A phenylalanine sits on a strand of the target, an acylphosphatase from a Clostridiaceae bacterium, among isoleucines and acidic residues. The binder, a nanobody, lays its CDR3 loop along that strand, while CDR1 and CDR2 reach in nearby. All structures and binding effects here are computed rather than measured, and could be mistaken.

Target sequence: MVRDFFIIKGYVQGVGFRYFVSYTAKLYDLTGWIKNCDDGSVQMEAQGKKDSLEEFINKIKIGNGFCEIEDIFINEIKPVKNERNFKIIY

Starting nanobody: QVQLVESGGGSVQAGGSLRLSCAASGSISSFKAVGWFRQAPGKEREGVAALIISDGIPYYADSVKGRFTVSLDNAKNTVYLQMNSLKPEDTALYYCAAARSFYGRINSPSDYAYWGQGTQVTVSA

Numbering runs sequentially along each chain, without an antibody scheme. Each trial changes the reference, the best design so far.

## Trial 1: positions 33 and 103

Do A33->F in CDR1 and Y103->L in CDR3 reduce predicted affinity? Yes, they reduce it. F33 rests against target F73, which alanine only grazed. Leucine still meets target K61 and I72, but gives up tyrosine's hydrogen bonds and its packing on I69 and E70, which may outweigh the gain.

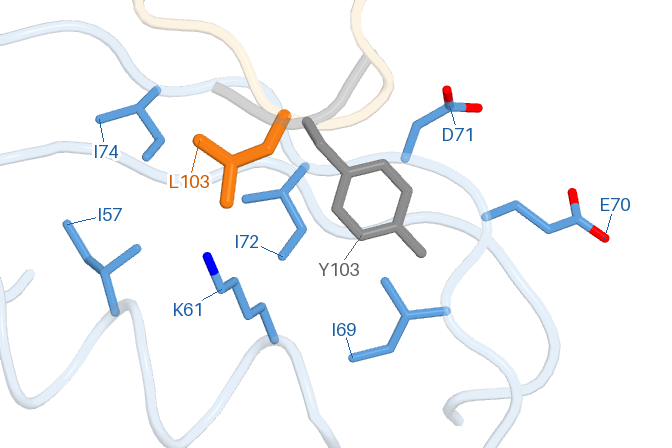
Y103->L near target K61, I69 and I72, with the old side chain gray, the new one orange and target residues blue. Dashes in these pictures mark polar contacts in a single prediction; the text counts only contacts that most of the models share.

## Trial 2: positions 101 and 103

Are S101->K and Y103->R, both in CDR3, a predicted gain in affinity? Yes, affinity improves, and this becomes the reference. R103 packs less widely than tyrosine but hydrogen-bonds to the backbone of target K61 and I69. K101 only brushes target E70 and D71, though added positive charge plausibly suits these acids.

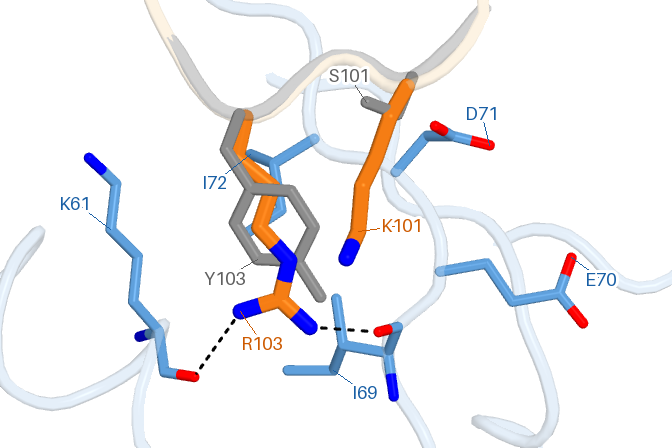
S101->K and Y103->R near target K61, I69, E70 and D71.

## Trial 3: positions 101 and 102

What is the predicted consequence of K101->S with F102->Y? Decline, and a large one. Y102 keeps phenylalanine's backbone bonds to target D71 and I72 and its packing on F73, so the contacts explain little. Losing lysine's charge or accommodating a hydroxyl could be responsible.

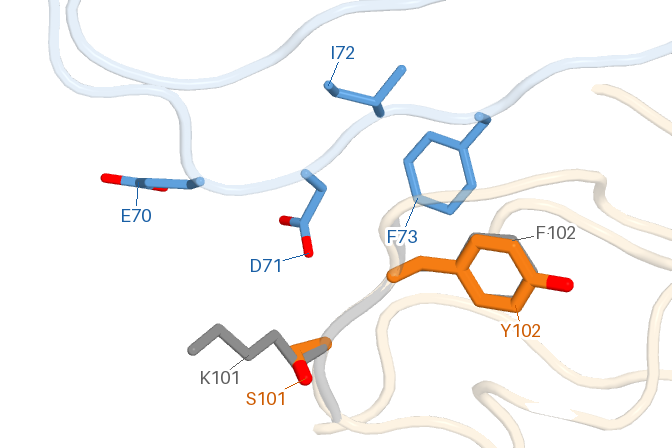
K101->S and F102->Y beside target E70, D71 and F73.

## Trial 4: positions 57, 102 and 104

What happens when the binder carries I57->R in CDR2, F102->I and G104->N? Predicted binding deteriorates sharply. R57 packs on target F5 and I7, and I102 keeps phenylalanine's contacts. N104, however, bonds to target K61 in place of glycine's backbone pairing with I72 and I74, and binder D55 loses its salt bridge to target K9. Disrupted strand pairing is a likely contributor.

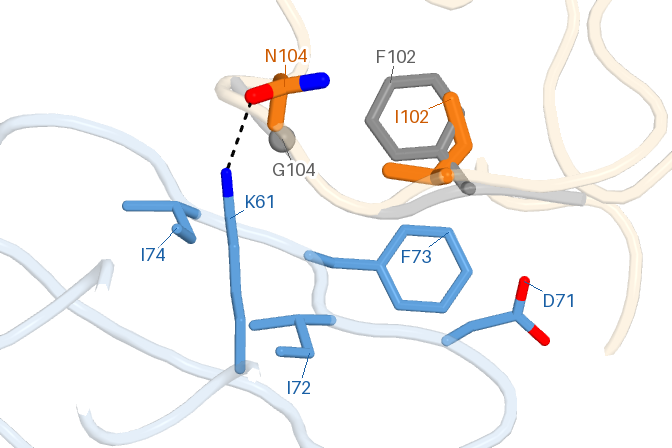
F102->I and G104->N with target K61, I72, F73 and I74.

## Trial 5: positions 59 and 104

Do Y59->T in CDR2 and G104->M reduce predicted affinity? Yes, greatly, and the model cannot place the binder reliably. In the reference, Y59 lies against target N75 and G104 pairs with the strand. A shorter residue may lose the first contact, while methionine may crowd the second.

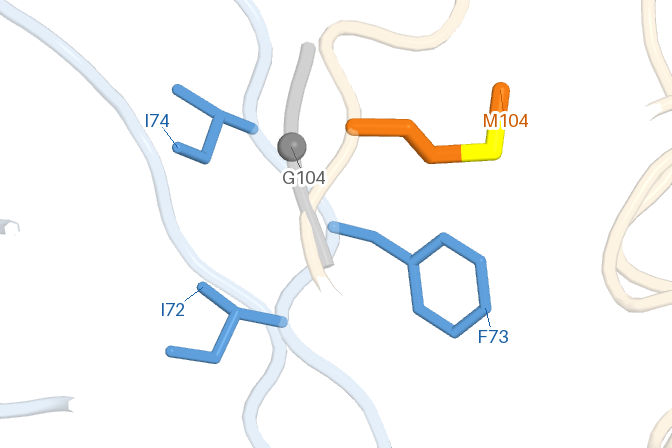
G104->M beside target I72, F73 and I74.

## Trial 6: positions 104 and 105

Are G104->P and R105->P a predicted gain? No, expected affinity falls steeply, with no dependable binding arrangement. Proline lacks the backbone NH that strand pairing uses, and it cannot replace R105's salt bridge to target D4.

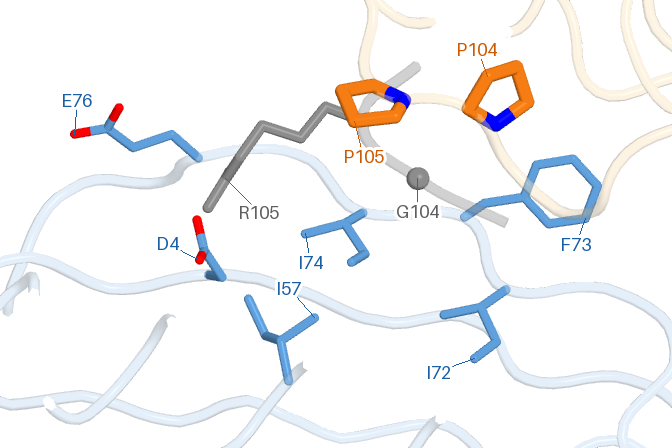
G104->P and R105->P laid onto the earlier pose, near target D4, I72 and I74.

## Trial 7: positions 58 and 105

What verdict sums up the prediction for P58->I in CDR2 with R105->Y? Improvement, and both are carried forward. Tyrosine trades the salt bridge to target D4 for a hydrogen bond, keeps I74, and adds packing on D4 and the target's helical I57. Its ring seems to suit this partly hydrophobic patch. Position 58 makes no lasting contact with either residue, though an indirect effect is possible.

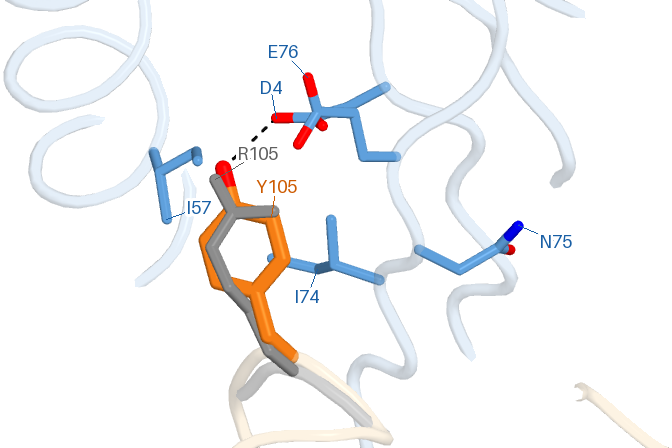
R105->Y among target D4, I57 and I74.

## Trial 8: positions 52, 102 and 105

How does binding respond to I52->D in CDR2, F102->E and Y105->V? It is predicted to deteriorate badly, and no trustworthy complex emerges. I52 and F102 both lay against target F73, an unlikely partner for carboxylates. Valine also lacks tyrosine's reach and its hydroxyl for target D4.

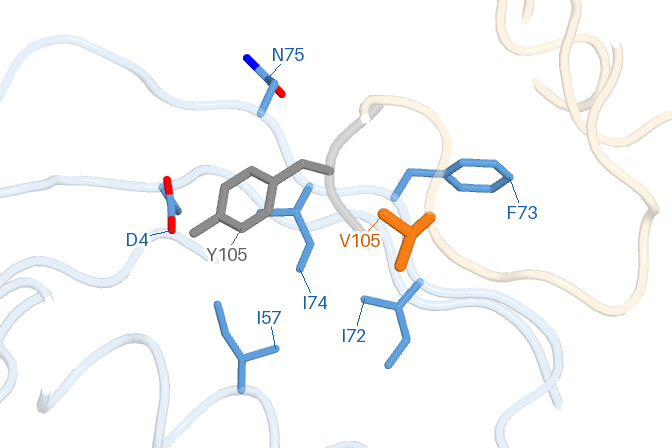
Y105->V laid onto the earlier pose, near target D4, I57 and I74.

## Trial 9: positions 32 and 103

Do K32->S in CDR1 and R103->L reduce predicted affinity? No, they leave it about level, and the reference stays. Serine replaces the salt bridge to target D71 with a hydrogen bond and still meets F73. Leucine loses arginine's hold on target I69 but packs on K61, D71 and I72. The exchanges appear to balance.

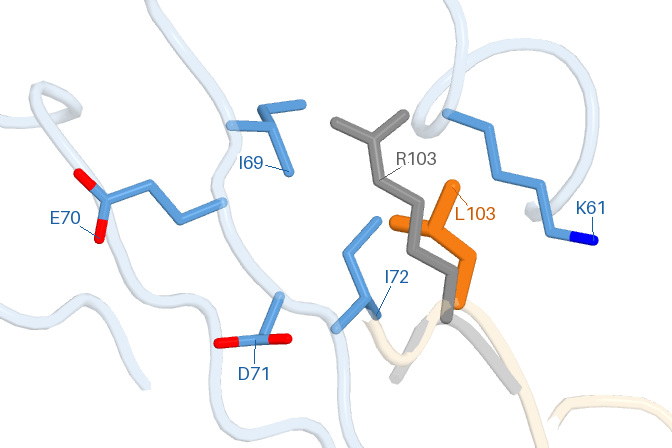
R103->L near target K61, I69, D71 and I72.

## Trial 10: positions 32, 33 and 103

Are K32->S and R103->L a predicted gain when joined by A33->I? Yes, affinity improves, and all three enter the reference. Only A33->I separates this from the previous trial, so it earns the credit in this setting. Isoleucine packs on target F73, probably filling space that alanine left. Binder K101 also settles against target E70, and I106 against N75.

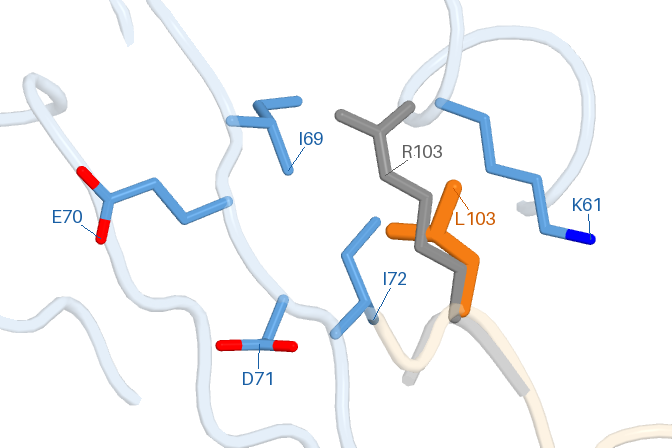
R103->L with target K61, D71 and I72.

## Trial 11: positions 104 and 106

What is expected of G104->W with I106->D? Decline, so severe that the binder's placement becomes uncertain. Both original residues pair with the target's backbone, and I106 also covers target F73 and N75. Tryptophan probably crowds the strand, while aspartate puts charge beside an aromatic ring.

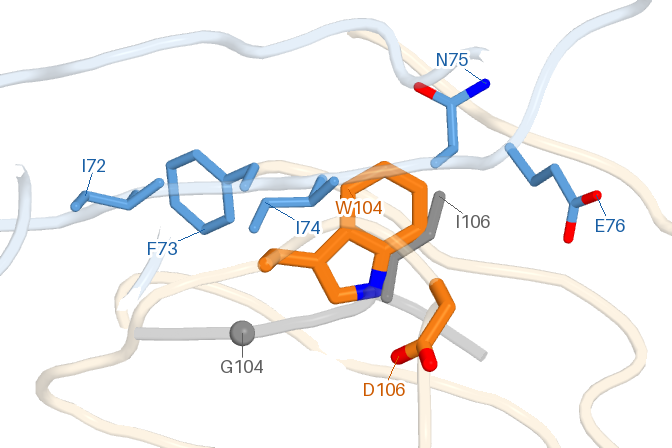
G104->W and I106->D laid onto the earlier pose, along target I72, F73, I74 and N75.

## Trial 12: positions 32 and 102

What happens with S32->N and F102->I? Predicted binding deteriorates. Asparagine keeps the hydrogen bond to target D71, but its packing shifts from F73 to D71. I102 retains phenylalanine's partners with a smaller side chain. Thinner coverage of F73 could explain the loss.

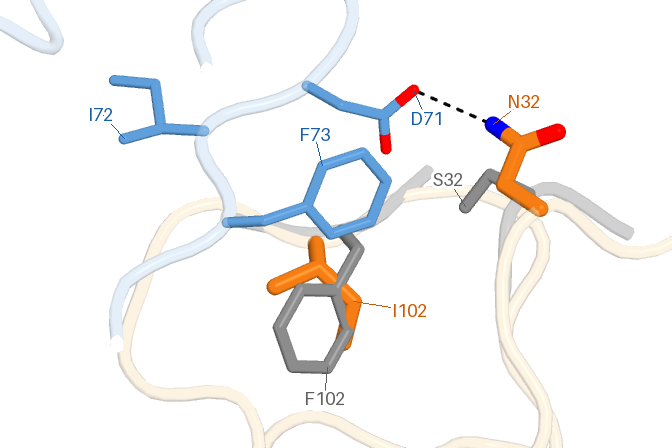
S32->N and F102->I around target D71, I72 and F73.

## Trial 13: positions 54, 59 and 105

Do S54->D in CDR2, Y59->F and Y105->F reduce predicted affinity? No, it stays much the same, and the reference stands. D54 forms a salt bridge with target K9, and F59 adds F5 and I7 to its contact with N75. F105 keeps tyrosine's packing but loses the bond to target D4. Either these effects cancel or each is small.

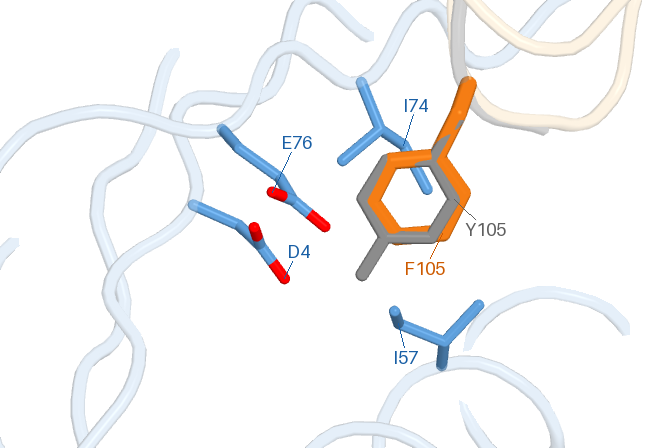
Y105->F among target D4, I57 and I74.

## Trial 14: positions 59, 103 and 104

Are Y59->F, L103->Y and G104->R a predicted gain? No, they reduce affinity. F59 again broadens its packing, and Y103 adds a hydrogen bond to the backbone of target E70 while losing the one to K61. R104 pairs with target I74 but no longer I72, and binder K101 leaves E70. Weakened pairing may outweigh the extra packing.

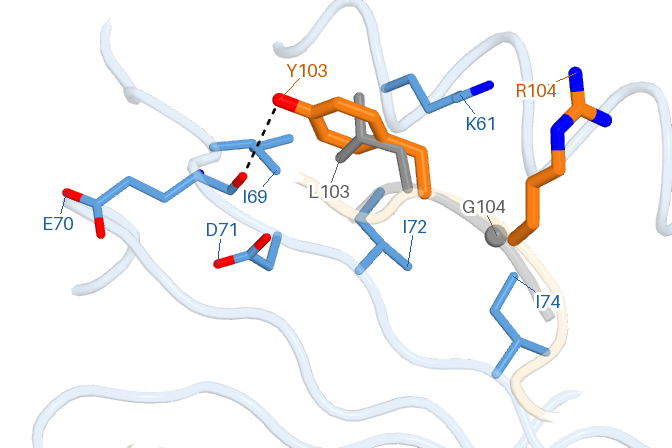
L103->Y and G104->R near target K61, E70, I72 and I74.

## Trial 15: positions 32 and 105

What word describes the prediction for S32->I with Y105->H? Decline, by a wide margin. I32 packs on target D71 and F73 but loses serine's hydrogen bond. Histidine still bonds to target D4 and meets I74, yet no longer packs on D4 or I57, suggesting that the bond alone is insufficient. Binder K101 also loses target E70.

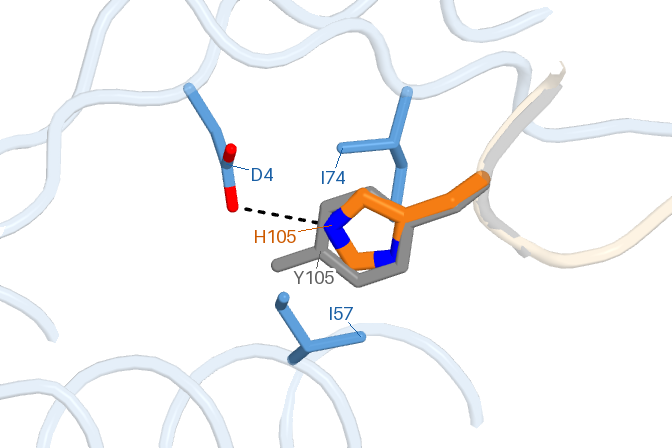
Y105->H near target D4, I57 and I74.

## Trial 16: positions 101, 102 and 105

What becomes of binding with K101->R, F102->E and Y105->T? It is predicted to weaken drastically, leaving no credible docked structure. Arginine preserves the charge beside target E70, but glutamate replaces a ring on F73 with an acid near D71. Threonine is probably too short to span target D4, I57 and I74.

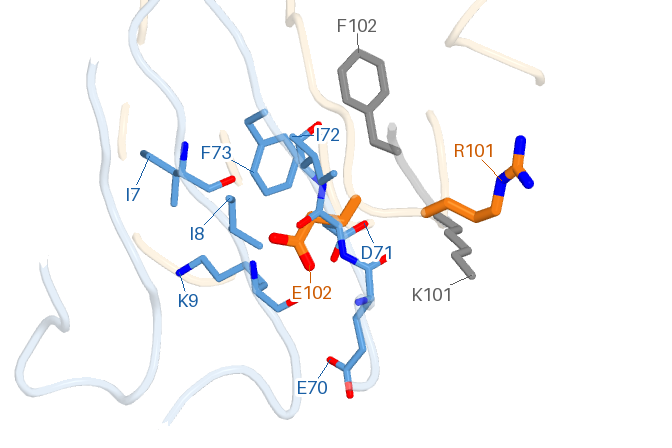
K101->R and F102->E laid onto the earlier pose, near target E70, D71 and F73.

## What the predictions favor

The best design comes from trial 10, with a confidently modelled interface and far better predicted binding than the start. It carries K32->S, A33->I, P58->I, S101->K, Y103->L and R105->Y.

Final nanobody: QVQLVESGGGSVQAGGSLRLSCAASGSISSFSIVGWFRQAPGKEREGVAALIISDGIIYYADSVKGRFTVSLDNAKNTVYLQMNSLKPEDTALYYCAAARKFLGYINSPSDYAYWGQGTQVTVSA

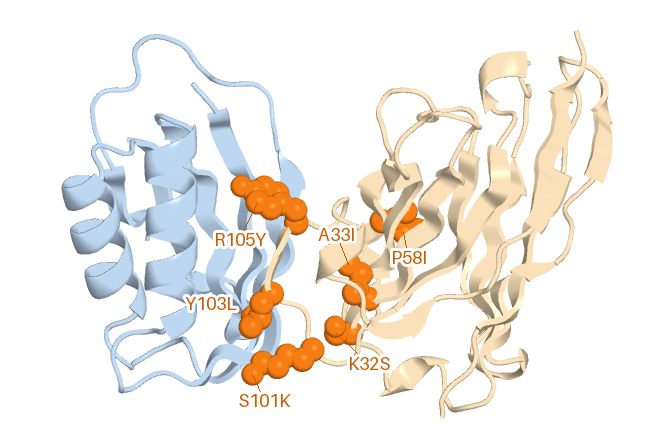
The final complex, with the target pale blue, the binder pale orange and the side chains that differ from the start as orange spheres.

The predictions favor a CDR3 that pairs with the backbone of target I72 and I74 through binder positions 102, 104 and 106, with glycine at 104. Around target F73 they favor hydrophobic side chains: I33, I52, F102 and I106. Position 105 does best with tyrosine, or perhaps phenylalanine, reaching target D4, I57 and I74.

At the edges, the favored design has lysine at 101 beside target E70, serine at 32 bonding to D71, and aspartate at 55 facing K9. Position 103 appears to accept leucine or arginine.

The changes to avoid are replacing G104 or F102, placing acids against target F73, and putting small residues at 105. Each is tested only alongside other changes, so these cautions remain inferences.